# A nanobody against a cyanobacterial HPt domain

A tryptophan is the landmark of this site, a broad aromatic side chain on a largely helical surface of leucines, glutamines and glutamates. It belongs to the target, an HPt domain-containing protein from Cyanophyceae. All structures and outcomes here were computed, and none was tested at the bench.

Target: MLSEHDLQELESTLLPALERHHLRLLAHSLRCLQQAAQGDAAMPAQEGLMAWAHQQPNLAVDPSFIPVLVEQLAKAAVQLEAIGLELHKPPLALEISDLVLWGQQQADQRLGNTLKPPEH

Starting nanobody: QVQLVESGGGLVQAGGSLRLSCAASGYTNDIRVMGWYRQAPGKERELVAMIALESGTTYYADSVKGRFTISRDNAKNTVYLQMNSLKPEDTAVYYCAAINLLALGKAYWGQGTQVTVSS

Predicted structure:
């Protein structure tokens, strides 16, 4: 799912280990969703994700994992839609570098929030 | 923990209007985006509209563009969906969603509100 290049980009981050792990999961989900979309801009629905998952050679070893993966991808799709909105990019046009920058912004905001009042 | 309370659903004739509300409470500091999804019987859940709470940037599904408007009142931690020119195909349970920081699959969902559009 993630290439060696994708993994190197994710591992080059200065994020804490827990945030980096969550970012890897989101990056993996992005790659799966992009493959399942087959170049369409529309986010794949569950039927399309199921069909895509059944065609993946590494998933054929244990097909019982497919429904769990599809549910996880559907949850990630919601997150990617939100990230895309904030970054002004279609969610399936996001790149791993976008996720890294977004993740760093969230970690930096968390570290700074104890000194700032809420804007609301 | 974030709780979402939806209201405003109901039965309406085609061509009519409804306004949905979703109020967020609890630990809302990390909520950056809120939106509306819908699911009709026998169909998959689909994104309807989203709004970035800080910037006000919006997204709409093609099927609702020009008819639905999402807005926010940050002082009340509330988002609204104004639904005009309703069609029978808009019939669905509408779910409010709130998306927080760095939580893969971590979206908070309301219980849903039924919208029924009769012909």
């Amino acid at each position: 799912m993630l290439s060696e290049h994708d993994l190197q980009e994710l591992e080059s981050t200065l994020l804490p280990a827990l945030e980096r792990h969550h970012l890897r999961l989101l990056a993996h989900s992005l790659r799966c969703l992009q493959q399942a979309a087959q170049g369409d801009a529309a986010m794949p629905a569950q039927e399309g994700l199921m069909a895509w998952a059944h065609q993946q050679p590494n998933l054929a070893v244990d097909p019982s994992f497919i429904p769990v993966l599809v549910e996880q991808l559907a949850k990630a799709a919601v997150q990617l839609e939100a990230i895309g909105l904030e970054l002004h990019k279609p969610p399936l046009a996001l790149e791993i570098s976008d996720l890294v920058l977004w993740g760093q912004q969230q970690a930096d905001q968390r570290l700074g929030n104890t000194l700032k009042p809420p804007e609301h | 923990q974030v709780q979402l309370v939806e209201s405003g659903g109901g039965l309406v004739q085609a061509g009519g209007s409804l306004r949905l509300s979703c109020a967020a409470s609890g630990y809302t500091n990390d909520i950056r985006v809120m939106g509306w999804y819908r699911q009709a019987p026998g169909k998959e859940r689909e994104l309807v509209a989203m709004i970035a709470l800080e910037s006000g940037t919006t997204y709409y599904a093609d099927s609702v563009k020009g008819r639905f408007t999402i807005s926010r009142d940050n002082a009340k931690n509330t988002v609204y969906l104004q639904m005009n020119s309703l069609k029978p195909e808009d019939t669905a349970v509408y779910y409010c969603a709130a998306i927080n920081l760095l939580a893969l699959g971590k979206a908070y969902w309301g219980q849903g509100t039924q919208v029924t559009v009769s012909s």

Numbering runs sequentially along each chain rather than by an antibody scheme. Every swap was in the binder, and each trial was built on the running best.

## CDR3 and the target's tryptophan

Trial 1 combined M50I, L102I and A103Y. Binder M50 had rested on target E81 and A82, L102 had packed on target W102 and Q106 while its backbone hydrogen-bonded to H22, and A103 had no steady partner. Carrying these swaps, the binder was predicted to be greatly impaired. I50 traded target A82 for L85, Y103 lay on target R110, and I102 only grazed that arginine. Losing the loop's hold may have mattered, though no swap was isolated.

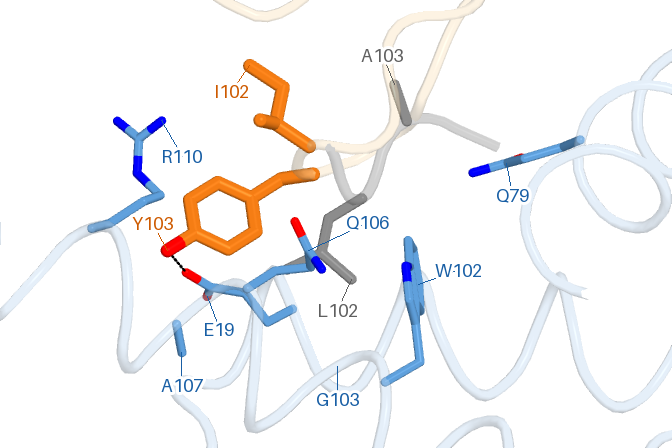
L102I and A103Y near target W102, Q106 and R110, with old side chains gray, new ones orange and target residues blue. Each close-up shows one of several predicted models, with close polar atoms joined by dashes; the text counts only contacts that most of the models share.

Trial 2 brought T57S, L101R and L102E. T57 had packed on target L85 and H88, L101 had brushed target W102 and Q106, and L102 had its starting contacts. The modelled interface bound better, and this became the running best. S57 loosened its contacts, R101 hydrogen-bonded to target Q106 and Q109, and the E102 backbone bonded to target Q79. Binder R32 left Q106 and Q109 for target Q79 and W102, while A103 met target H22. Arginine plausibly suits the glutamines better than leucine, but the credit belongs to the set.

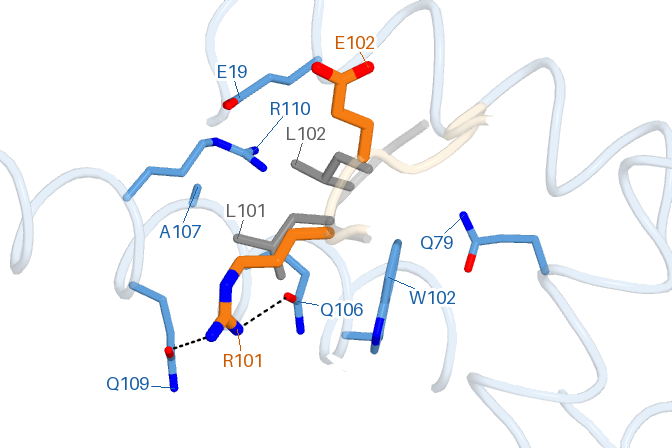
L101R and L102E beside target Q79, W102, Q106 and Q109.

## CDR1 and CDR2 along the acidic helix

Trial 3 made R32N, I51V and Y59R. R32 had formed a salt bridge with target E86, bonded to Q79 and packed on W102; I51 and Y59 had skimmed target L85. The prediction was a large setback. N32 hydrogen-bonded to target E86 alone, V51 changed little, and R59 bonded to the target backbone at E81 and K89. I suspect the shorter, neutral asparagine could not replace arginine's charge and reach.

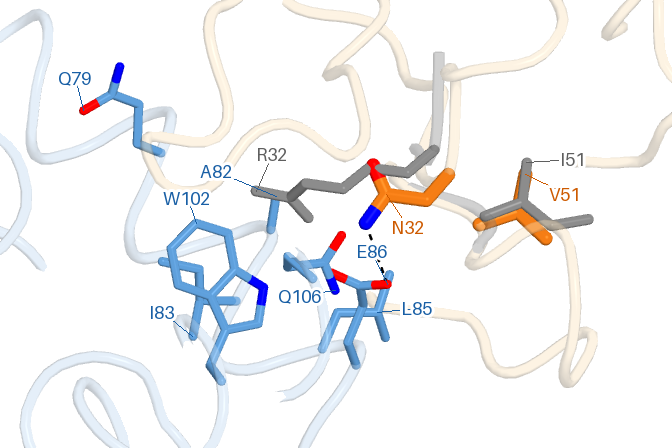
R32N and I51V near target Q79, L85, E86 and W102.

## CDR3 around the target's histidine

Trial 4 was L104F, at a leucine nestled against target H22, L25 and L26. Predicted binding was essentially flat, so leucine stayed. F104 kept those partners and added target A76, while the backbone bond to target Q79 passed from binder E102 to G105. The patch seemed to accept a ring without rewarding it.

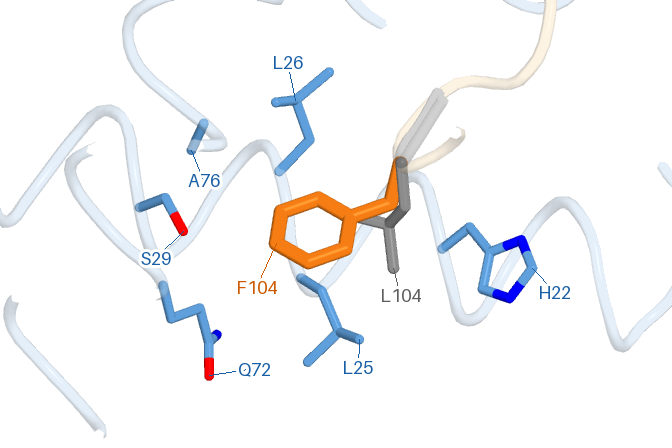
L104F against target H22, L25, L26 and A76.

Trial 5 tried A103V, where alanine had touched target H22, L23 and W102. The variant likely ranked alongside the running best and was not kept. Valine met the same residues, its extra carbons apparently reaching nothing new.

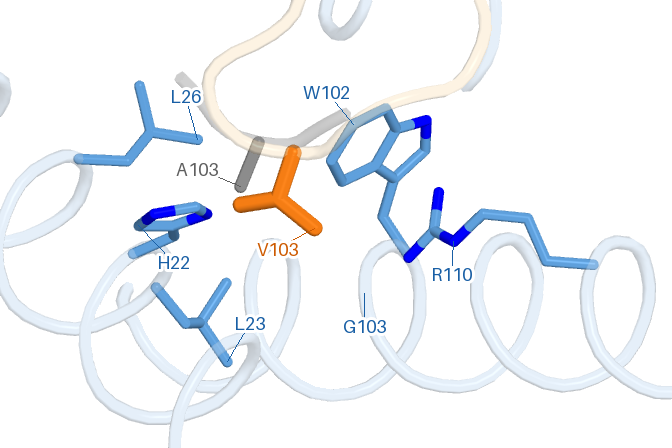
A103V beside target H22, L23 and W102.

Trial 6 changed that alanine, with the same neighbors, by A103I. I'd call it a predicted winner, and it became the running best. I103 kept those contacts, reached target E19 and gained a backbone hydrogen bond to target Q79. Isoleucine's extra length probably filled space that valine could not.

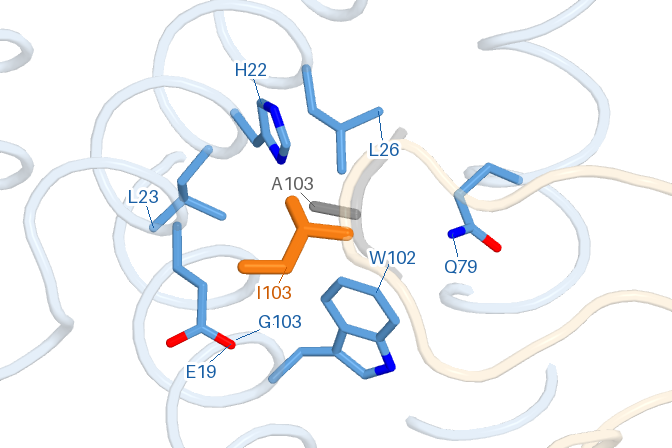
A103I among target E19, H22, L23, Q79 and W102.

Trial 7 combined E102Q, I103V and A107S. The E102 and I103 backbones had both bonded to target Q79, I103 had filled its niche beside target W102, and A107 had grazed target V78. Modelled binding was greatly impaired. None of the new residues held a steady contact, suggesting that these modest-looking swaps together unseated the loop.

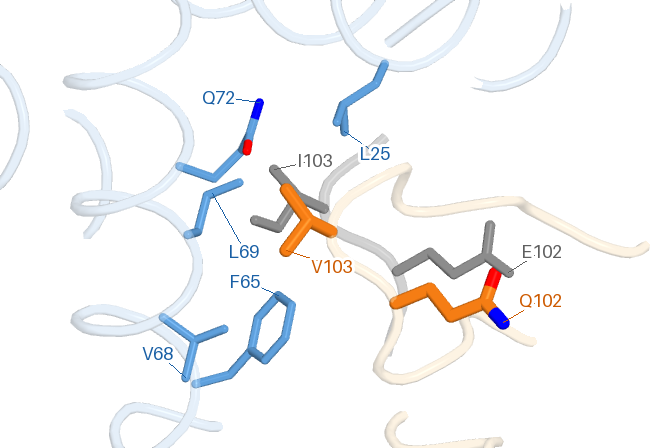
I103V and E102Q near target L25, F65 and L69, with the previous binder overlaid on the variant's pose.

## Where CDR1 meets CDR3

Trial 8 was R32I alone, replacing the arginine that linked target Q79, E86 and W102. The computed interface bound worse. I32 only brushed E86 and W102, and binder I103 lost its bond to target Q79, although V33 picked up target L85. A hydrocarbon side chain offers neither salt bridge nor hydrogen bond, which likely explains the drop.

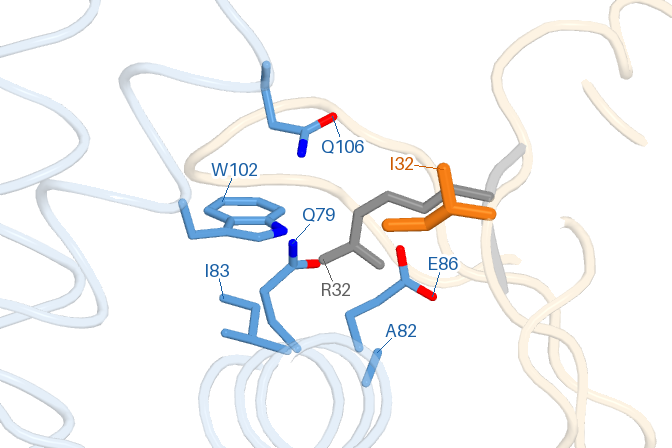
R32I facing target Q79, E86 and W102.

Trial 9 joined R32L, L104N and A107E, changing that same arginine, the leucine on target H22, L25 and L26, and the alanine near target V78. The result was a large predicted setback. L32 packed on target A82 and E86, N104 kept only H22, and E107 lay against target K75. Giving up both a salt bridge and a hydrophobic patch was the probable cost.

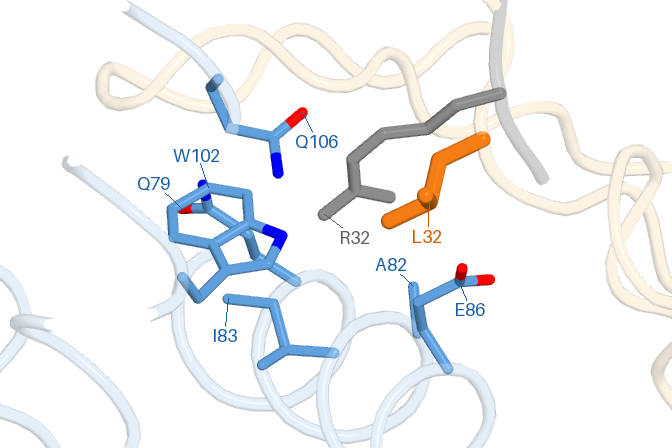
R32L near target Q79, A82 and E86.

Trial 10 made R32S, R101L and I103T. R32 had paired with target E86, R101 had bonded to target Q106 and packed on Q109, and I103 had sat against target H22, L23 and W102. Predicted binding was sharply down. No reliable pose emerged, so I can only guess that too many anchors went at once.

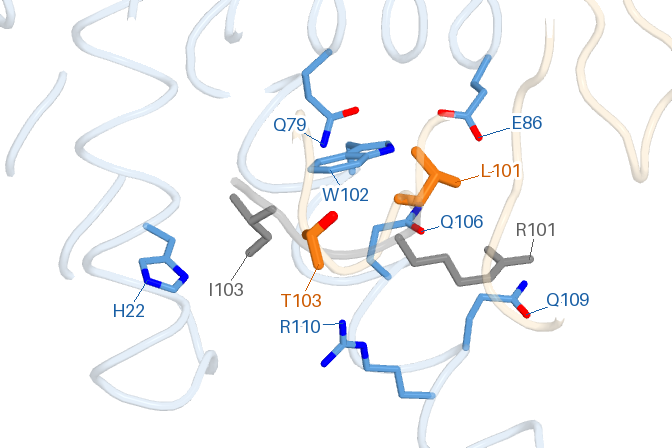
I103T and R101L near target H22, W102 and Q106, with the variant overlaid on the earlier design's pose.

Trial 11 introduced M50F, Y59R and R101Y. M50 had lain on target E81 and A82, Y59 had skimmed target L85, and R101 had engaged target Q106 and Q109. The variant was expected to rank far below the running best. F50 kept methionine's partners, R59 formed a salt bridge with target E81, and Y101 bonded to target E86. Binder R32 lost its bond to target Q79 and its packing on E86 and W102, so tyrosine may have crowded it aside.

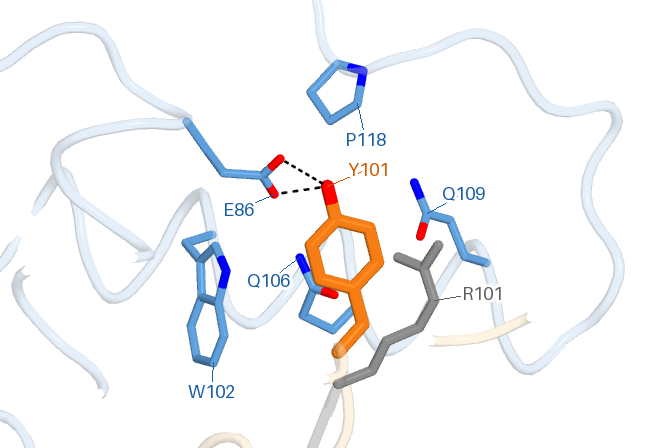
R101Y beside target E86, W102, Q106 and Q109.

## The middle of the interface and its flanks

Trial 12 was I99H, at an isoleucine packed on target V78 and A82. I'd call it neutral for predicted binding, and isoleucine stayed. H99 retained that packing and hydrogen-bonded to target Q79, while binder D30 gained a bond to target N113. Perhaps the cost of burying a polar ring offset the gains.

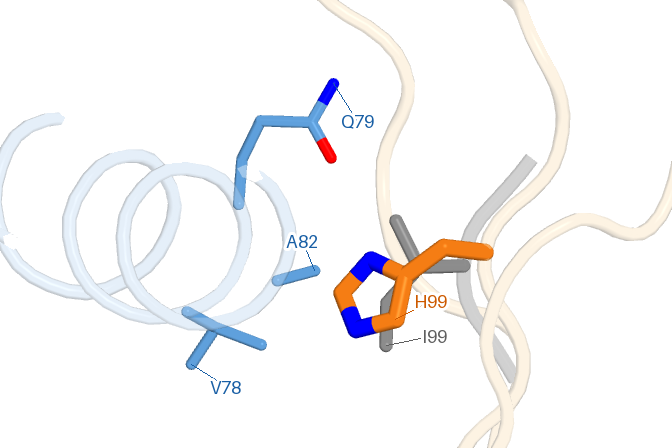
I99H against target V78, Q79 and A82.

Trial 13 combined V33T, S57K and E102P. V33 had packed on target A82 and E86, S57 had brushed target L85 and H88, and the E102 backbone had bonded to target Q79. Predicted binding was severely impaired, and the model settled on no trustworthy pose. Proline restricts the backbone and lacks an amide hydrogen, which makes it a suspect, though an unproven one.

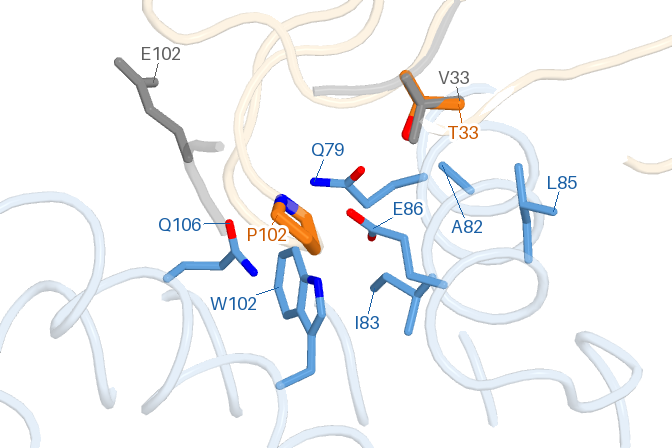
E102P and V33T near target Q79, A82 and E86, with the variant overlaid on the earlier design's pose.

Trial 14 tested E102S alone, where glutamate's only steady contact had been that backbone bond to target Q79. The modelled interface bound far worse. S102 merely grazed target F65, and binder L104 lost target L26. Serine has the same backbone, so the contacts do not explain the loss; glutamate may help position the loop.

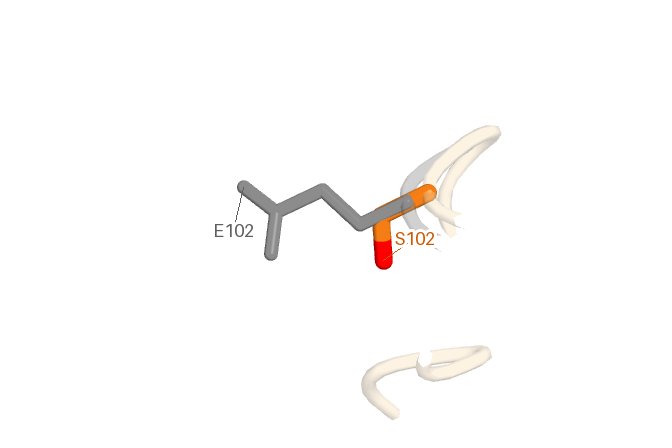
E102S, with the previous binder overlaid on the variant's pose.

Trial 15 isolated R32L, again replacing the arginine on target Q79, E86 and W102. It was a predicted setback. L32 packed on E86 and W102 without any polar bond, and binder V33 moved from target E86 to L85. Packing alone apparently could not replace arginine. The drop was smaller than in trial 9, implicating L104N, A107E or both there.

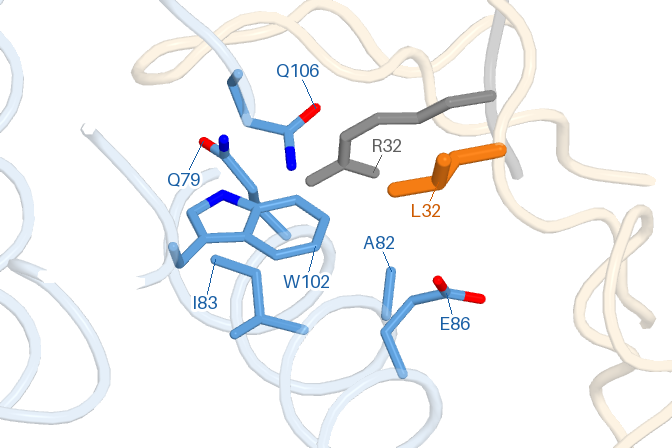
R32L beside target Q79, E86 and W102.

Trial 16 combined R32L, I99Y and A107Y. R32 had held target E86, I99 had covered target V78 and A82, and A107 had just reached V78. Computed binding was sharply down, with no dependable pose. Since R32L alone cost less, one or both tyrosines probably added to the loss, perhaps through bulk.

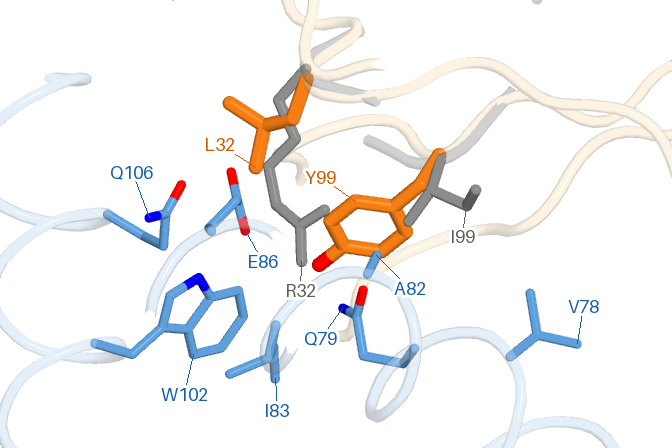
I99Y and R32L near target V78, A82 and E86, with the variant overlaid on the earlier design's pose.

## The whole interface

The overall best came from trial 6 and carried T57S, L101R, L102E and A103I. Its interface was confidently modelled, and its predicted binding was far better than the starting design's.

Final nanobody: QVQLVESGGGLVQAGGSLRLSCAASGYTNDIRVMGWYRQAPGKERELVAMIALESGSTYYADSVKGRFTISRDNAKNTVYLQMNSLKPEDTAVYYCAAINREILGKAYWGQGTQVTVSS

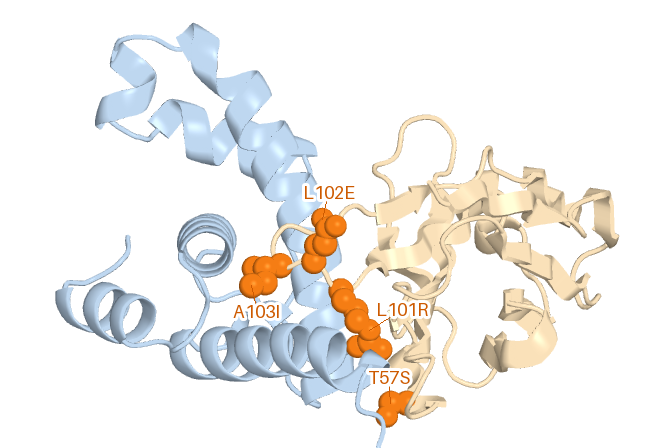
The final complex, with the target pale blue, the binder pale orange and the changed side chains as orange spheres.

The predictions favored arginine at binder position 32, spanning target E86, Q79 and W102, and isoleucine at 103, packed against target E19, H22, L23 and W102. They favored glutamate at 102, whose backbone joined that of I103 in binding target Q79. Arginine at 101 suited target Q106 and Q109, though it was never tested alone. Position 104 accepted leucine or phenylalanine on the target's leucines, and 99 accepted isoleucine or histidine over target V78 and A82. Around this core, binder D30 paired with target R110, while V33, Y37, L47, M50, A52 and W109 lined the target helix from V78 to E86.

The models argued against aliphatic replacements for R32, serine at 102 and shortening I103. On weaker evidence from combined swaps, they also disfavored a polar residue at 104, proline at 102 and tyrosines at 99, 101, 103 or 107.